Side-chain changes in a minibinder against a Flavobacteriaceae rhodanese-like protein

The binder covered a surface of this rhodanese-like domain-containing protein where a loop runs into a helix, with exposed hydrophobic side chains among lysines and an arginine. Structures and outcomes were all computed, so any shift in binding described here is a prediction rather than a measurement.

Target: MSFLSSLFGINTKKNKAITSLNANQFKTAIATKNVQLLDVRTVSEFKSGHIKGAKNIDSFSSAFNSEIEKLDKQKAVYVYCKSGVRSKQSAKKLAAVGFTEIYNLKHGLLSYK

Starting binder, 75 residues: SLDLSEDELERLIFMILEPAVEEYIRRRLEREEESEDEEEGGGSPELDRLLEEYLENDDVDEELARRIARIYLNQ

Predicted starting complex, target first:
Amino acid sequence: MSFLSSLFGINTKKNKAITSLNANQFKTAIATKNVQLLDVRTVSEFKSGHIKGAKNIDSFSSAFNSEIEKLDKQKAVYVYCKSGVRSKQSAKKLAAVGFTEIYNLKHGLLSYK
Amino acid sequence: SLDLSEDELERLIFMILEPAVEEYIRRRLEREEESEDEEEGGGSPELDRLLEEYLENDDVDEELARRIARIYLNQ
């Protein structure tokens, strides 16, 4: 690895377990049953409206790490938040604990129709 | 006191990043729905470029996130 790649973010594909999907791709992927769908927003945001079938695990909760350990690491996990910021960070944490197939909703619910 | 752990500082950086990204996405979505005749304000050109770079990456870039947060707070 070169110094320049680290300095300018050229080495941006550090986590091959994570794929970002646009709204249409995300909708298609989660339309089947038995998907692990995570809403990493606050409980209040979740209660005000969320994607059907989502489980709420607040990305800032002290329980976040223990809650994601309950999921099936051998299955794909689909993660979203409002804008994609929290879910991008959560996807990194999911990869770190052993998930190998992680899908993040690009731009979050803001772009999700 | 102001002594924050590295984990706490990281959380604060991403909490600042959230509204900056949200504002940028909303501006882009409004621009796409309108004829694009309207001029969009609300951010610096450099900040918008950094936000676009952040949004287009599949991975988290902590240095980019810190830079965005710093610029956003200084506006």

The binder's first helix lay across target Lys82, Ser83, Val85, Arg86 and Leu110, while its second helix and following loop reached His107, Lys88 and Lys13. Each variant was compared with the baseline, the best design up to that point. Below, changed residues are the binder's and their contact partners are the target's.

In Phe14Met + Leu17Asn + Glu22Asp, the original Phe14 had no stable partner, Leu17 rested on Val85, and Glu22 touched Leu110 and paired with Lys82. The variant was disfavored by the calculation. Met14 reached Val85, Arg86 and Gln89, and Asp22 kept the glutamate's contacts, but polar Asn17 left Val85, a plausible source of the loss.

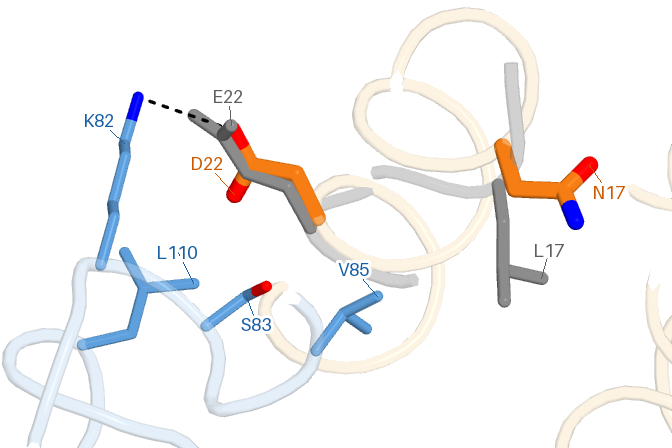
Glu22Asp and Leu17Asn near target Lys82, Val85 and Leu110, with old side chains gray, new ones orange and target residues blue. Throughout, dashed lines are the polar contacts of just the one model drawn; the text follows the consensus of the predictions, so the two can differ.

Glu22Thr + Gly42Glu replaced the Lys82 partner and a loop glycine away from the interface. Predicted affinity was essentially unchanged. Thr22 kept only Leu110 and Glu42 found no partner, suggesting that the Lys82 salt bridge was dispensable.

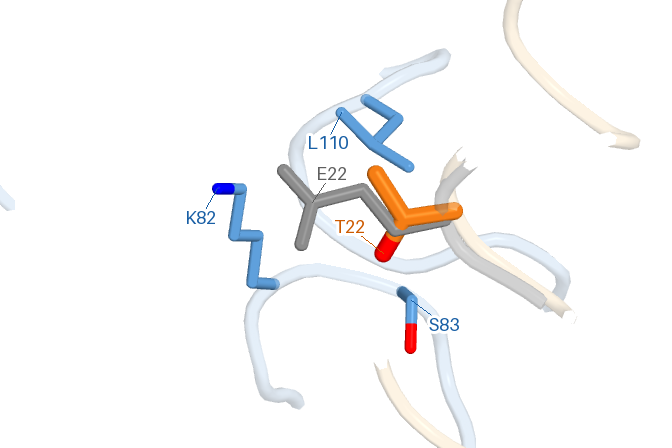
Glu22Thr beside target Lys82, Ser83 and Leu110.

Leu17Trp + Leu55Arg + Asp61Pro altered the leucines on Val85 and His107, plus a loop residue without steady contacts. The calculation strongly disfavored it and found no reliable binding arrangement. Tryptophan's bulk, added positive charge near a basic surface, or proline's rigidity could each have been responsible.

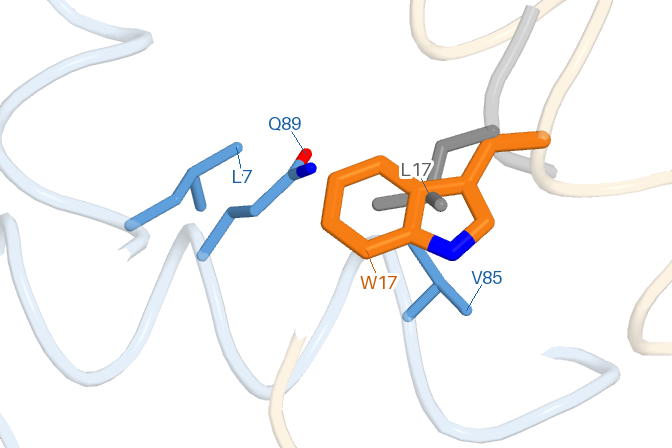
Leu17Trp with target Leu7, Val85 and Gln89.

Glu10Asp + Glu18Arg changed a residue grazing Gln89 and one that hydrogen-bonded to Ser83, lay against Val85 and paired with Arg86. A large drop in affinity was expected, and the binder had no dependable placement. Putting a positive charge opposite Arg86 was the likelier cause.

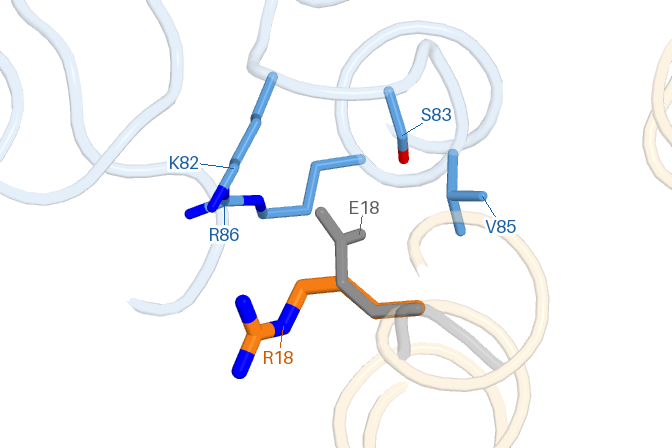
Glu18Arg among target Lys82, Ser83, Val85 and Arg86.

Leu17Tyr + Leu55Tyr put aromatic rings in place of the leucines touching Val85 and His107. This was heavily disfavored, with no convincing complex modelled. One or both sites may have lacked room for a ring.

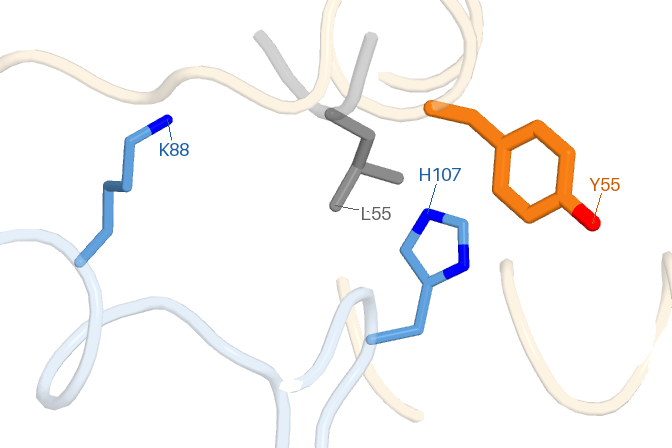
Leu55Tyr near target Lys88 and His107.

Leu17Ile + Glu22Tyr + Leu55Lys changed the same leucines along with the glutamate at Lys82 and Leu110. The set was expected to reduce affinity sharply, and the binder's position became uncertain. Trading an acid away while adding a lysine may have suited this basic surface poorly.

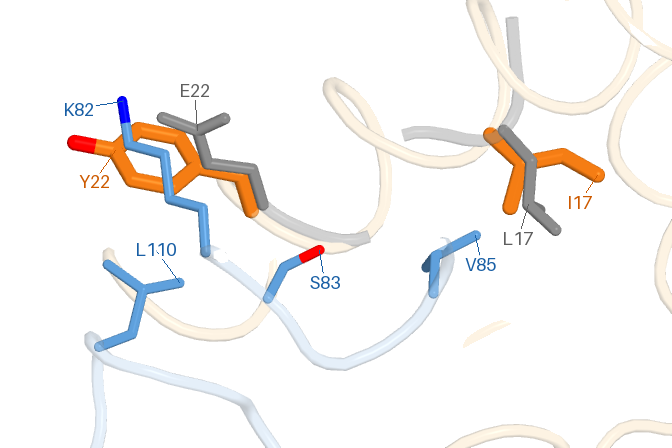
Glu22Tyr and Leu17Ile near target Lys82, Val85 and Leu110.

Phe14Tyr + Glu18Asn + Leu55Gln involved the unengaged phenylalanine, the acid at Ser83 and Arg86, and the leucine on His107. The calculation disfavored the result. Tyr14 reached Phe60 and Val85, and Gln55 hydrogen-bonded to His107. Asn18 held only Ser83, so the missing Arg86 salt bridge probably outweighed those gains.

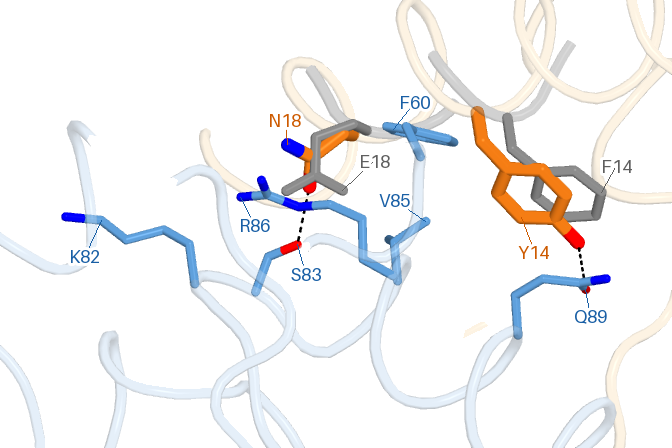
Glu18Asn and Phe14Tyr with target Phe60, Ser83, Val85 and Arg86.

Tyr54Leu + Glu62Met replaced a tyrosine that lay against Lys88 and made a backbone hydrogen bond to it, and a glutamate with no regular partner. The calculation showed no preference. Leu54 only brushed Lys88, as Met62 did Gln89. New contacts from the binder's first helix, including Arg11 on target Phe60, may have offset those lost at binder Leu17 and Leu55.

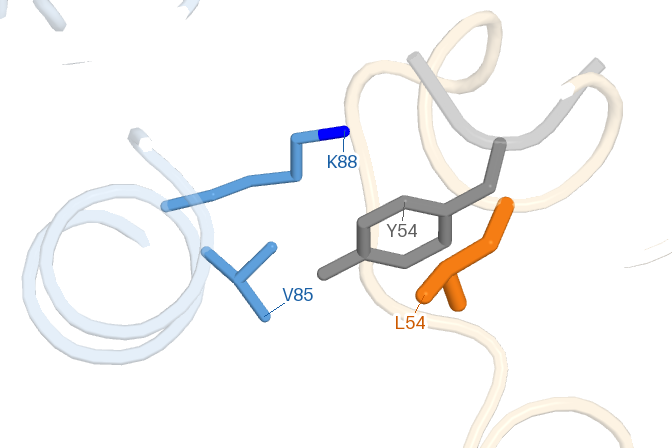
Tyr54Leu beside target Val85 and Lys88.

Glu10Leu + Glu22Tyr + Asp58Ala removed acids that skimmed Gln89, paired with Lys82 and paired with Lys13, respectively. Affinity was expected to fall steeply, and no trustworthy pose emerged. Losing so much negative charge was one possible reason; Tyr22, present in an earlier disfavored variant, was another.

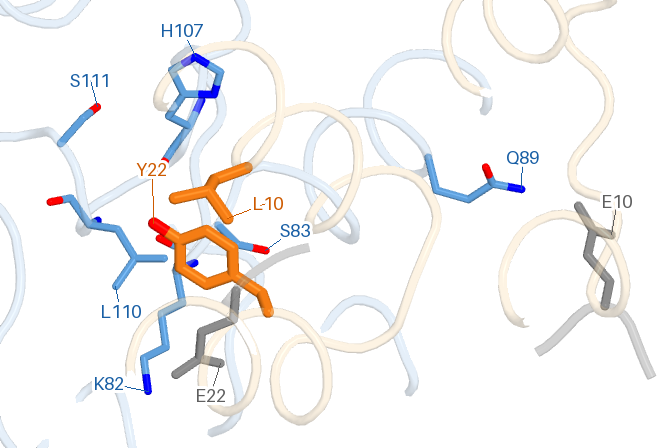
Glu22Tyr and Glu10Leu, overlaid on the baseline pose, near target Lys82, Gln89 and Leu110.

In Leu55Glu + Asn57Tyr + Asp59Thr, the old residues touched His107, made a backbone hydrogen bond to Lys88, and grazed Lys13, Lys14 and Lys88, respectively. The predicted effect was neutral. Glu55 hydrogen-bonded to His107, Tyr57 kept the backbone bond and met Lys13, and Thr59 reached Lys92, while binder Glu18 lost its Ser83 bond. Position 55 apparently did not require a hydrophobic side chain.

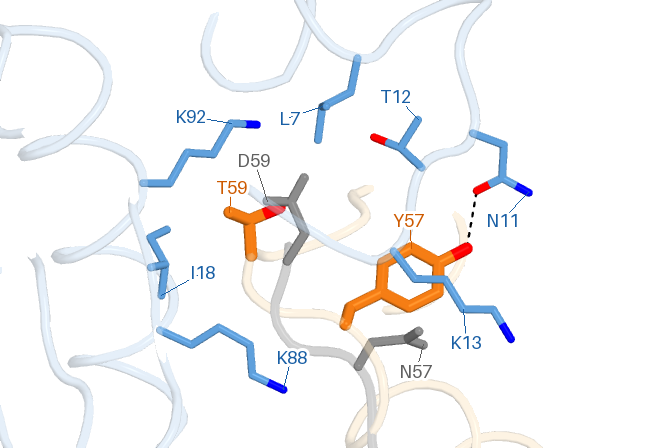
Asp59Thr and Asn57Tyr near target Lys13, Lys88 and Lys92.

Arg26Met + Glu53Val + Asp58Phe replaced an arginine close to the like-charged Lys82, an unengaged glutamate, and the Lys13 partner. It was strongly disfavored by the calculation, which could not place the binder with confidence. Any relief of repulsion was perhaps outweighed by exchanging acids for hydrophobic groups.

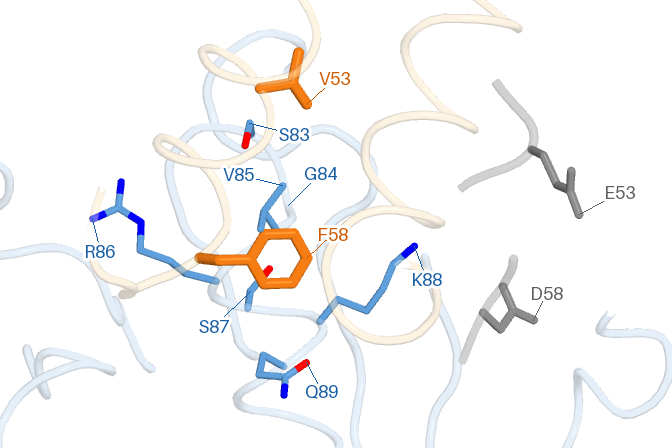
Asp58Phe and Glu53Val, overlaid on the baseline pose, with target Ser83 through Gln89.

Phe14Ile + Glu22Thr changed the phenylalanine that lacked a stable partner and the glutamate at Lys82 and Leu110. The pair was expected to enhance affinity greatly and became the baseline. Ile14 nestled against Phe60, Val85 and Gln89, Thr22 kept Leu110, and binder Glu10 and Arg11 met target Gln89 and Phe60. Since Thr22 had appeared in a neutral variant, a snug fit of the branched isoleucine was the likelier explanation, though it was never tested alone.

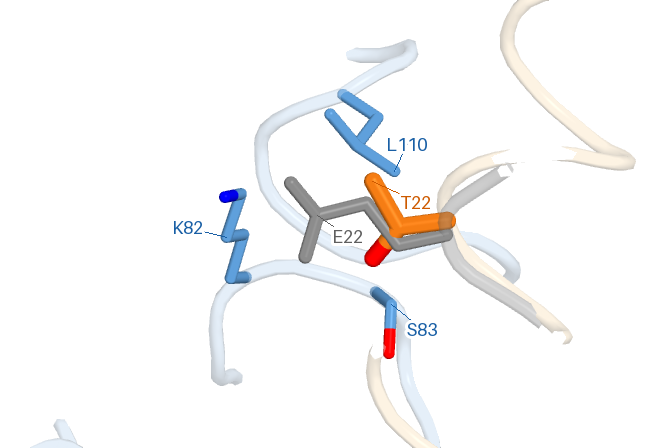
Glu22Thr with target Lys82, Ser83 and Leu110.

Glu18Asp + Val21Ala + Glu56Asp shortened the acid at Ser83 and Arg86, a valine on Val85, and an acid without a steady partner. The calculation favored this variant, and it was carried forward as the baseline. Asp18 kept both polar interactions, Ala21 made only glancing contact, and Asp56 formed a salt bridge with Lys106. Binder Asp58 and Asp59 gained hydrogen bonds to the backbone of target Ser20 and Asn15. The shorter side chains may together have allowed closer seating.

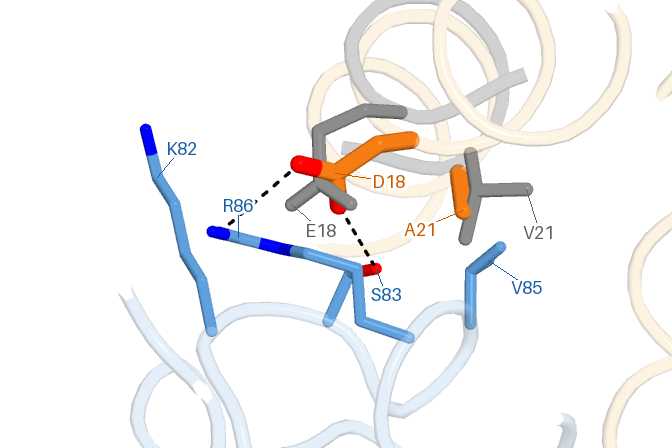
Glu18Asp and Val21Ala near target Ser83, Val85 and Arg86.

Tyr54Met + Asp56Asn altered the tyrosine on Lys88 and the new Lys106 partner. Much weaker binding was predicted, with no well-defined pose. Leucine at 54 had been tolerated on the earlier baseline, which cast more suspicion on neutralizing Asp56.

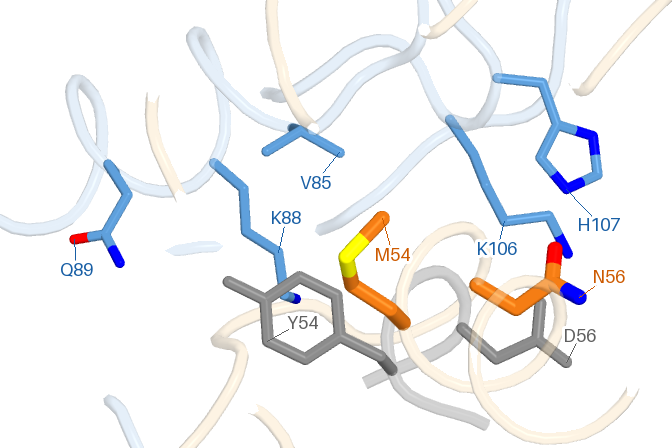
Asp56Asn and Tyr54Met, overlaid on the baseline pose, near target Lys88, Lys106 and His107.

Arg26Tyr + Asp58Trp + Asp59Phe replaced the arginine near Lys82, an aspartate along Ile18, Thr19 and Ser20, and another at Lys14, Asn15 and Lys88. Expected affinity stayed about level. Tyr26 met Leu110, Trp58 lay on Lys16 and Ile18, and Phe59 kept only the backbone bond to Lys88. Aromatic packing and reduced repulsion may have balanced the lost hydrogen bonds.

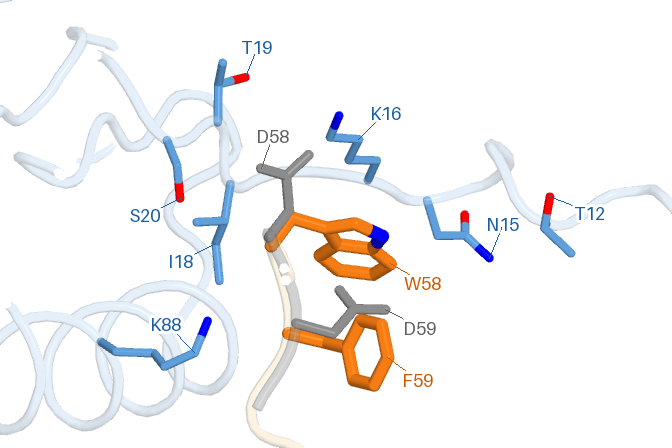
Asp58Trp and Asp59Phe near target Asn15, Lys16, Ile18, Ser20 and Lys88.

Leu17Ala + Asp59Glu + Glu62Asp changed the leucine on Val85, the aspartate at Lys14, Asn15 and Lys88, and a glutamate now paired with Lys92. This was expected to reduce affinity. Ala17 scarcely reached Val85, Glu59 retained just the Lys88 backbone bond, and Asp62 kept Lys92. Binder Asp56 also lost its Lys106 salt bridge, suggesting a wider shift.

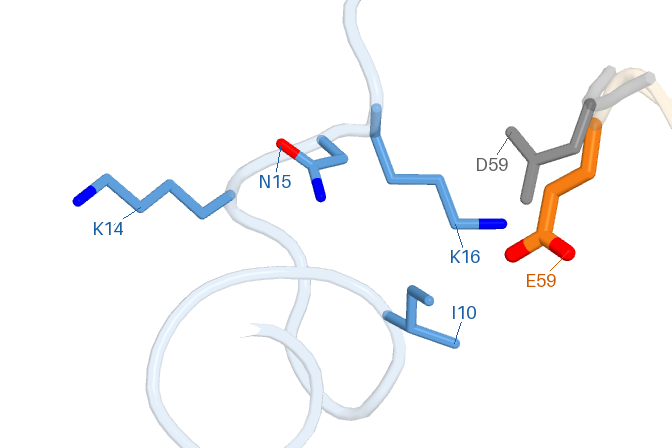
Asp59Glu beside target Lys14, Asn15 and Lys16.

Leu17Ala + Glu62Asp made the same changes at the Val85 and Lys92 contacts while leaving Asp59 in place. The calculation disfavored it by a wide margin. Asp62 held Lys92 and added a hydrogen bond to Gln89, whereas Ala17 again fell short of Val85 and the Lys106 bridge was lost. Trimming Leu17 was the more probable cause. The contacts did not explain why the loss was milder with Glu59.

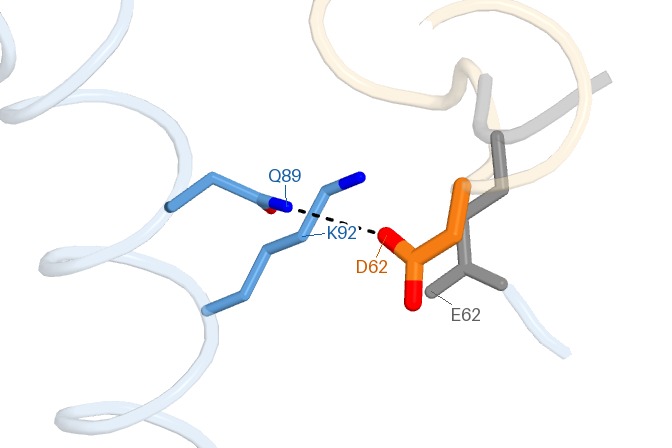
Glu62Asp with target Gln89 and Lys92.

Ile14Trp + Glu62Gln replaced the isoleucine among Phe60, Val85, Arg86 and Gln89, and the acid at Lys92. Lower affinity was expected. Trp14 kept all but Gln89, and Gln62 had no lasting partner. Binder Leu17 left Val85 and Asp18 switched from Arg86 to Lys82, so the large ring may have displaced the helix, adding to the lost Lys92 pairing.

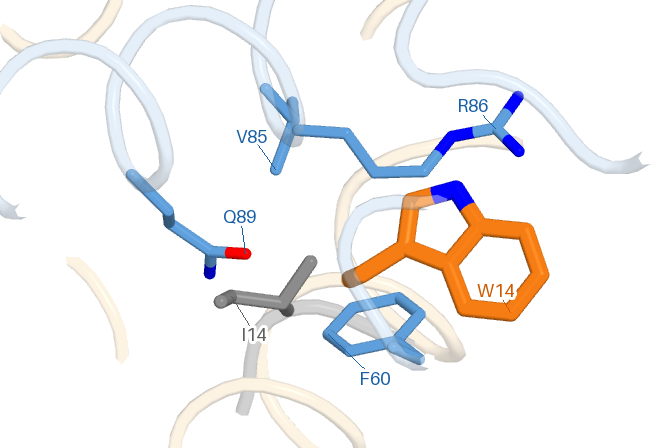
Ile14Trp among target Phe60, Val85, Arg86 and Gln89.

The best design overall carried Phe14Ile + Glu18Asp + Val21Ala + Glu22Thr + Glu56Asp. It was strongly favored over the start, and its interface was predicted with confidence.

Final binder: SLDLSEDELERLIIMILDPAATEYIRRRLEREEESEDEEEGGGSPELDRLLEEYLDNDDVDEELARRIARIYLNQ

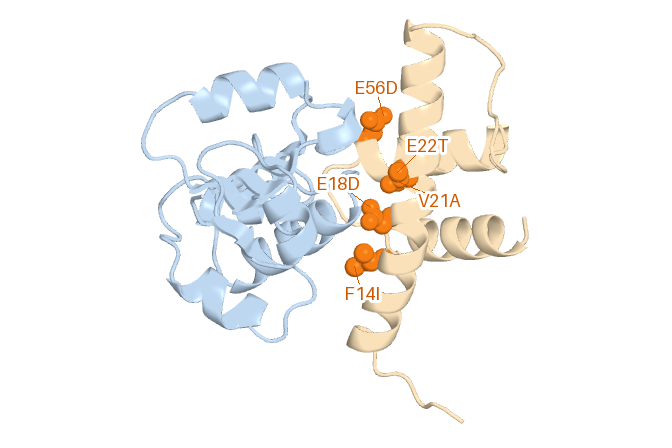
The final complex, with the target pale blue, the binder pale orange and side chains that differ from the start as orange spheres.

The predictions favored aliphatic packing around target Val85 and Phe60, with acids facing the surrounding basic residues. On the binder's first helix, that meant isoleucine at 14, leucine at 17, and a carboxylate at 18 for target Ser83 and Arg86. Small residues were accepted at 21 and 22, while binder Ile25 covered target Ser83, His107 and Leu110. Further along, the favored design set Asp56 against target Lys106 and Glu62 against target Lys92, with backbone hydrogen bonds from 54, 57 and 59 to target Lys88. Positions 54, 55, 58 and 59 tolerated some substitutions, depending on context.

The calculation argued against replacing Leu17, removing or reversing the charge at 18, and neutralizing Asp56. Variants with tryptophan at 14, tyrosine at 22 or a basic residue at 55 were also disfavored. Because changes always came in groups, these preferences remain inferences about individual positions.